# Side-chain changes in a minibinder for anaerobic ribonucleoside-triphosphate reductase-activating protein

The target is anaerobic ribonucleoside-triphosphate reductase-activating protein from Bacillota.

Target sequence: MNSLWERKLKLHTKEKREIKPEEVIQIASIVEESIVDGPGLRFVVFTQGCPHKCPGCHNPQTHNKYGGREISLEEILERFDKHEGLDGITISGGEPFEQSENLSKLAKEIHKRNKNVIVYTGYTLEKLNEMEKLDLGIRKLLNQTDLLIDGPFLISRRSIELSFTGSTNQKLIPLTKTGERLLSLI

Starting binder sequence: QKLTPAEKAEKLEILFMLFERAAERVFRRFLERAEENGGRFTEEAIERYLRRMRAVFRNYMRELEEILSQ

Predicted structure:
Amino acid sequence: MNSLWERKLKLHTKEKREIKPEEVIQIASIVEESIVDGPGLRFVVFTQGCPHKCPGCHNPQTHNKYGGREISLEEILERFDKHEGLDGITISGGEPFEQSENLSKLAKEIHKRNKNVIVYTGYTLEKLNEMEKLDLGIRKLLNQTDLLIDGPFLISRRSIELSFTGSTNQKLIPLTKTGERLLSLI
Amino acid sequence: QKLTPAEKAEKLEILFMLFERAAERVFRRFLERAEENGGRFTEEAIERYLRRMRAVFRNYMRELEEILSQ
């Protein structure tokens, strides 16, 4: 017997088996509305886990891969969707590219909402381009990034320090036309 | 570590400038919506503008309190 609901259930369960286990990331914290973590009003995810040992790091608590908590992408998006005035998401914290596959899925969902994506990283773009040869998730996250802020000395600096410290080693790299607009607003 | 008074003053000045930029962007979007609507401000656009401005002010106050507590 092949009722419509049985066909829908069978198709649904097949899709779940082809989809990997629940999409989650490790975070240190979330700030749902920020004016200090990029242009406009931002939803900010501070990821947990950072291989870098930057002197003067503002988020040393993120260096321990096991020091944060797990959160689903679904929960992040639900919290994001509660705020009407957000211009986009900022992904920072430890090292976002240590969780690039799931963060790329999050960023894609933000783009579906017509919001922009800013990513901070301690790697240089050149290093990320090398690393993607062994980790396709890195390319996926780069493809979903409008403005990349790279550089080992400023991986968790907030807009407060960026806007007025002047000469820094951090590079602000627009990867899309939206990224170019974001850069012009800094 | 506690901030020196000079460090607090610098962070407060930067925070205020960031607040000004955020508020200006919200206002400019409000004006752009009116231009798209023949120069008229709808009730929906006004309410959206006010809601976004309240969010910007709320965030500013939270950041201000954080700096002053250090």

All structures and binding outcomes here come from computation, not from experiment.

## Arg21→Asn

With Arg21→Asn in helix 1, the binder is less likely to bind, by the model. Neither the starting design nor this variant can be placed reliably on the target, so no contacts explain the difference. The starting design remains the best so far.

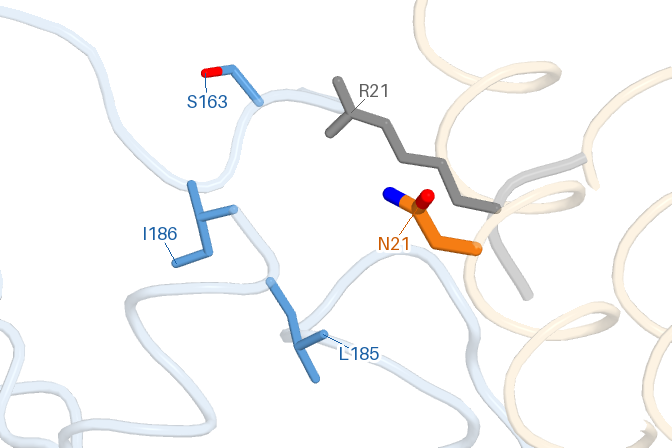
Arg21→Asn is shown with the old side chain in gray, the new one in orange, and target residues Ser163, Leu185 and Ile186 in blue. Dashes in these pictures mark polar contacts in a single prediction; the text counts only contacts that most of the models share.

## Arg25→Phe

Arg25→Phe, also in helix 1, is predicted to be beneficial. The binder now takes a defined position, with Phe25 lying against the target's Pro39, Gly40, Asp87 and Leu185. Apart from the aspartate, this patch is largely nonpolar, and a flat aromatic ring probably covers it better than a flexible, charged arginine does. The change is carried forward.

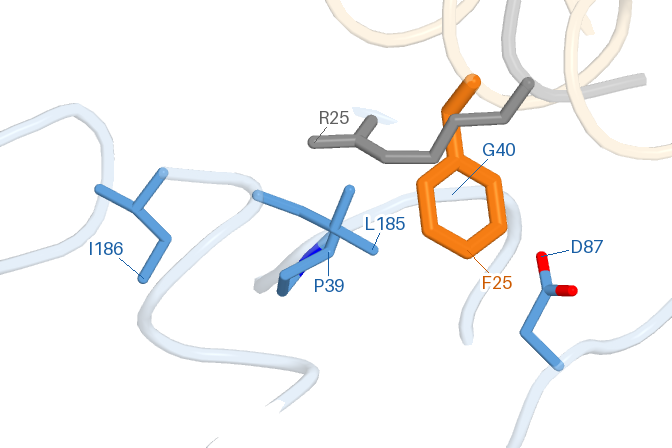
Arg25→Phe appears with target residues Pro39, Gly40, Asp87, Leu185 and Ile186.

## Arg58→Gln + Asn59→Glu

The helix 2 pair Arg58→Gln + Asn59→Glu is predicted to be strongly deleterious. In the best design so far, Arg58 forms a salt bridge with target Glu33, and Asn59 rests against target Glu33 and Ile35. The variant has no dependable placement. Removing a positive charge and adding a negative one beside Glu33 could turn attraction into repulsion, though the two effects cannot be separated. Both changes are dropped.

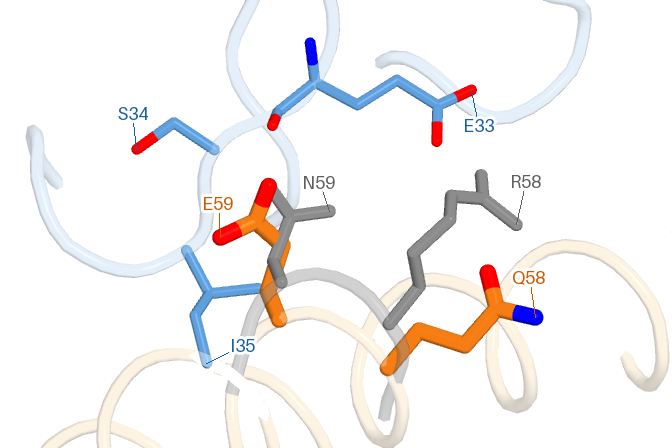
Arg58→Gln + Asn59→Glu is drawn with target residues Glu33, Ser34 and Ile35.

## Arg48→Met + Val56→Asn

By the model, Arg48→Met + Val56→Asn in helix 2 makes binding far less likely. Beforehand, Arg48 donates a hydrogen bond to the backbone of target Glu84, although it lies near the like charge of target Lys115. Val56 sits against target Ile35 and Leu41.

Afterward, the binder's position is uncertain. Methionine removes the repulsion but cannot donate that hydrogen bond, and asparagine brings a polar amide to a hydrophobic patch. Either could be responsible, and neither is kept.

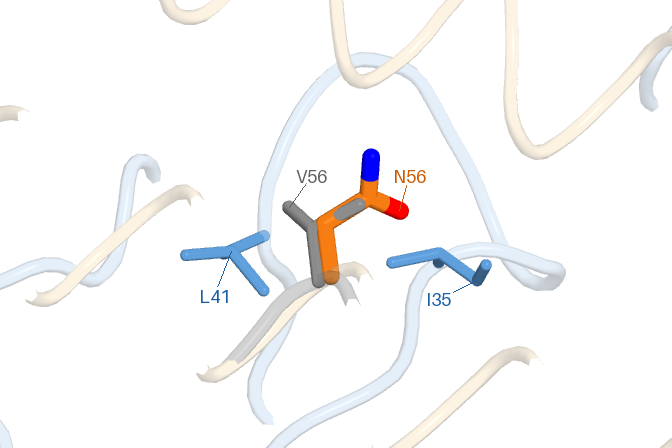
Val56→Asn is shown with target Ile35 and Leu41, with the variant superimposed on the earlier design's pose.

## Ile14→Val

Ile14→Val in helix 1 is predicted to be neutral. Both side chains contact target Ile160, which suggests that isoleucine's extra carbon adds little here. The best design so far still carries only Arg25→Phe.

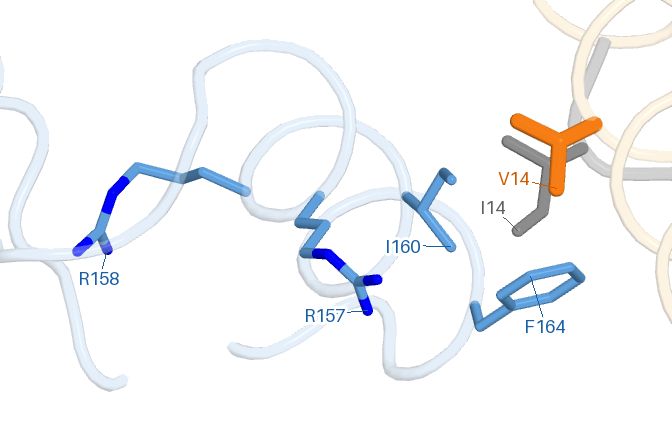
Ile14→Val is seen with target residues Arg157, Arg158, Ile160 and Phe164.

## Ile14→Val + Arg21→Asn

Combining Ile14→Val + Arg21→Asn gives a variant that is more likely to bind, by the model. Binder position 14 trades its packing against target Ile160 for a glancing contact with Arg158. Binder Arg21 only grazes target Ile186, and Asn21 has no consistent partner.

These contacts do not explain the gain. Valine alone is neutral, while asparagine alone is deleterious in the starting design, so the effect of Asn21 seems to depend on the rest of the sequence. Both changes are carried forward.

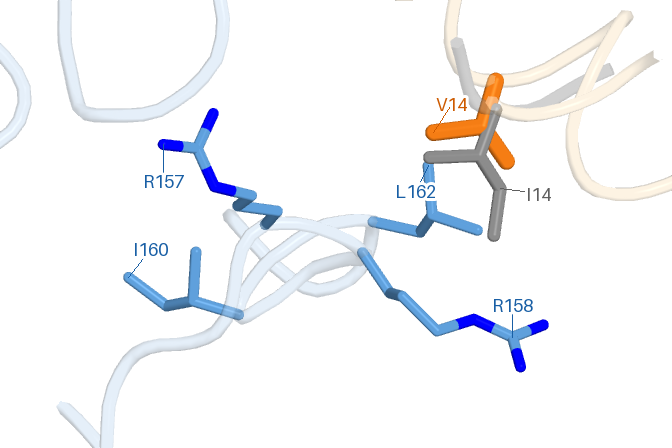
Ile14→Val is drawn with target residues Arg157, Arg158, Ile160 and Leu162.

## Lys11→Gln + Phe25→Arg

A strongly deleterious effect is predicted for Lys11→Gln + Phe25→Arg in helix 1. In the best design so far, Lys11 makes no lasting contact, whereas Phe25 touches target Pro39, Gly40, Asp87, Leu182 and Leu185. The variant no longer settles into a clear position. Loss of the ring is the likelier cause, since the earlier designs with Arg25 also lack one, but Gln11 may contribute. Lys11 and Phe25 stay.

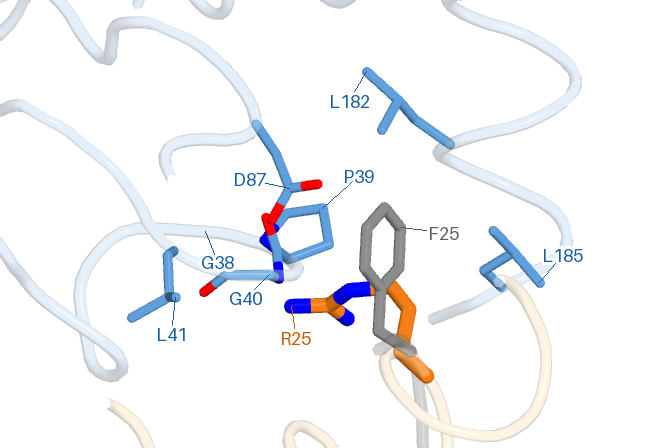
Phe25→Arg is overlaid on the earlier design's pose, with target residues including Pro39, Gly40, Asp87, Leu182 and Leu185.

## Glu32→Ile

Glu32→Ile in helix 1 leaves the design less likely to bind, by the model. Glu32 forms a salt bridge with target Arg181, while isoleucine finds no stable partner. Elsewhere, binder Leu18 gains contact with target Phe164, and binder Arg29 is no longer close to the like charge of Arg181. These apparent gains seem too small to make up for the lost ion pair. Glu32 is retained.

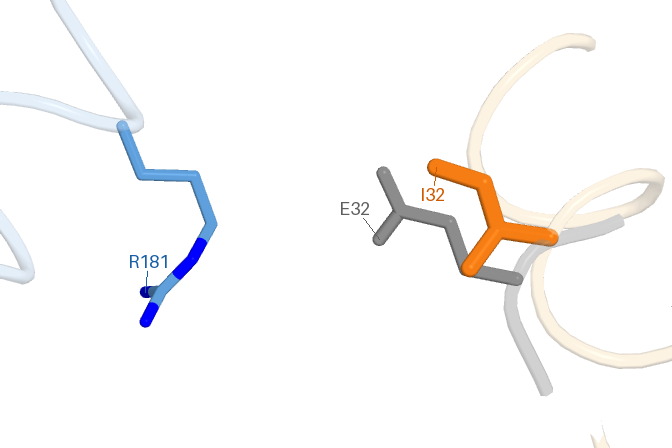
Glu32→Ile is shown with target Arg181.

## Val56→Ile

Val56→Ile in helix 2 is predicted to be deleterious. Valine touches both Ile35 and Leu41 of the target, but isoleucine keeps only Ile35. Binder Ala55 also loses target Leu41, and binder Phe25 loses target Pro39. The larger side chain probably nudges both helices out of a close fit, so being hydrophobic appears not to be enough here. Val56 stays.

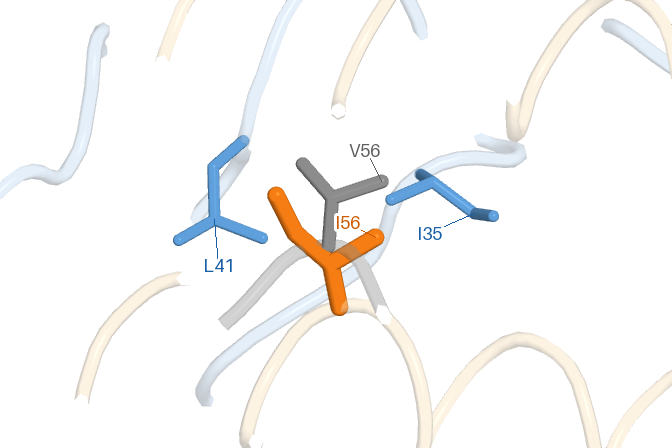
Val56→Ile appears with target Ile35 and Leu41.

## Asn59→Ser

With Asn59→Ser in helix 2, the design is far more likely to bind, by the model. Asparagine simply leans on target Glu33 and Ile35. Serine forms hydrogen bonds to the backbone of both and sits snugly against Ser34 and Ile35. Its short side chain probably lets the helix approach this target loop with the hydroxyl well placed for the main chain. This variant becomes the best design so far.

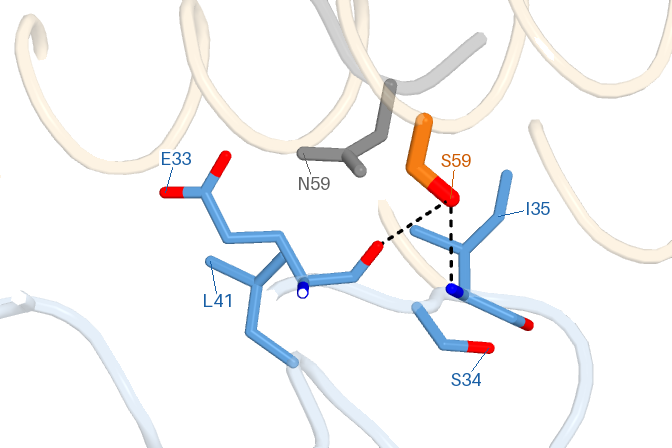
Asn59→Ser is drawn with target residues Glu33, Ser34, Ile35 and Leu41.

## Leu18→Gln

The prediction for Leu18→Gln in helix 1 is neutral. Glutamine preserves leucine's contact with target Val36 and adds a hydrogen bond to the backbone of target Ser163. That bond may only repay the cost of taking the amide out of water. The change is not adopted.

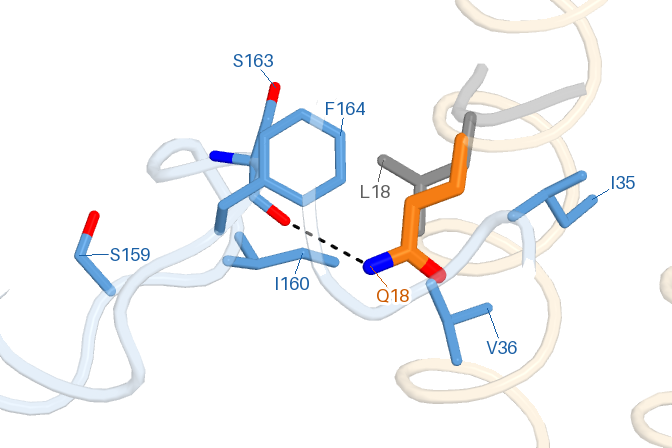
Leu18→Gln is seen with target residues including Ile35, Val36, Ser163 and Phe164.

## Glu63→Trp

Glu63→Trp in helix 2 makes binding less likely, by the model. Glutamate contacts target Val36 and forms a salt bridge with target Arg158. Tryptophan keeps Val36 and reaches Arg157 and Ile160, but gives up the salt bridge. Next to this basic stretch of the target, a complementary charge seems to be worth more than a broad ring. Glu63 remains.

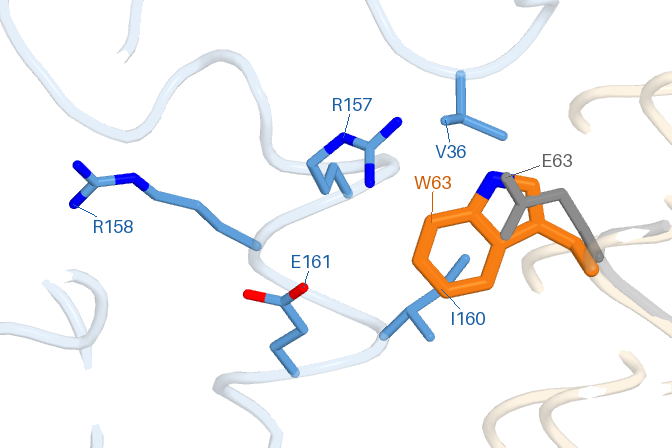
Glu63→Trp is shown with target residues Val36, Arg157, Arg158, Ile160 and Glu161.

## Arg52→His

Arg52→His in helix 2 is predicted to be strongly deleterious. Arginine lies along target Leu41 and Gly85, hydrogen-bonds to the Gly85 backbone and forms a salt bridge with target Asp87. Histidine retains only the Gly85 interactions, and binder Ala55 and Val56 lose touch with Leu41 too. Being shorter and mostly uncharged, histidine probably cannot both pair with Asp87 and support the neighboring packing. Arg52 is kept.

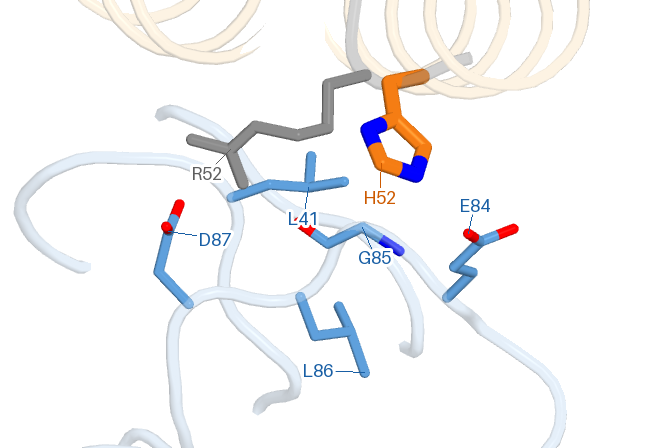
Arg52→His appears with target residues Leu41, Glu84, Gly85, Leu86 and Asp87.

## Tyr60→Phe

After Tyr60→Phe in helix 2, the design is about as likely to bind as before, by the model. Either ring only brushes target Ile35, so the tyrosine hydroxyl seems to matter little to the interface. Tyr60 stays.

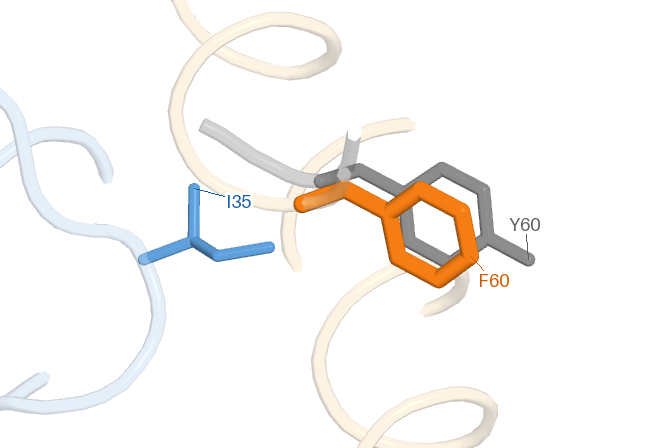
Tyr60→Phe is drawn with target Ile35.

## Glu65→Lys

Glu65→Lys in helix 2 is predicted to be neutral. Neither side chain engages the target consistently, which probably explains why even a charge reversal is tolerated. The change is not carried forward.

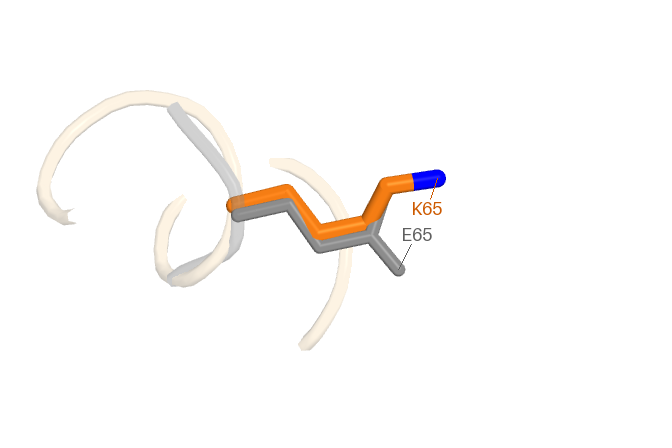
Glu65→Lys is shown with no target residue near enough to draw.

## The final design

The best design overall carries Ile14→Val + Arg21→Asn + Arg25→Phe + Asn59→Ser. By the model, it is far more likely to bind than the starting design, and its interface is predicted with confidence.

Final binder sequence: QKLTPAEKAEKLEVLFMLFENAAEFVFRRFLERAEENGGRFTEEAIERYLRRMRAVFRSYMRELEEILSQ

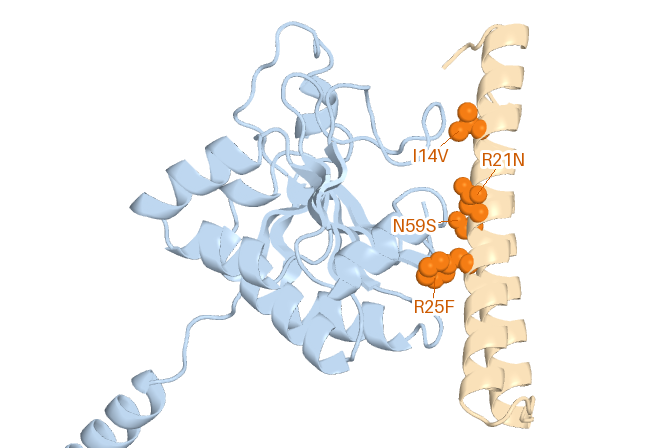
The whole final complex has the target in pale blue, the binder in pale orange, and the side chains that differ from the start as orange spheres.

## What this target wants from a binder

The predictions favor a closely fitted nonpolar center. A phenylalanine at binder position 25 covers target Gly40, Asp87 and Leu185, and a compact valine at 56 fits target Ile35 and Leu41. Binder Phe19, Ala22 and Ala55 add to that packing, though no variant tests them. At position 59, a small serine that hydrogen-bonds to the backbone of target Glu33 and Ile35 is strongly preferred over asparagine.

Around this center, the predictions favor complementary charges: binder Arg52 with target Asp87, Glu32 with target Arg181, and Glu63 with target Arg158. Binder Arg58, paired with target Glu33, and Arg48, bonded to the backbone of target Glu84, may matter too, but each is changed only alongside another residue. Binder positions 14, 18, 60 and 65 tolerate the substitutions tried.

The predictions argue against arginine at 25, extra bulk at 56, histidine at 52, and trading the salt bridges at 32 or 63 for hydrophobic side chains. Less certainly, they also disfavor a polar residue at 56 and added negative charge beside target Glu33.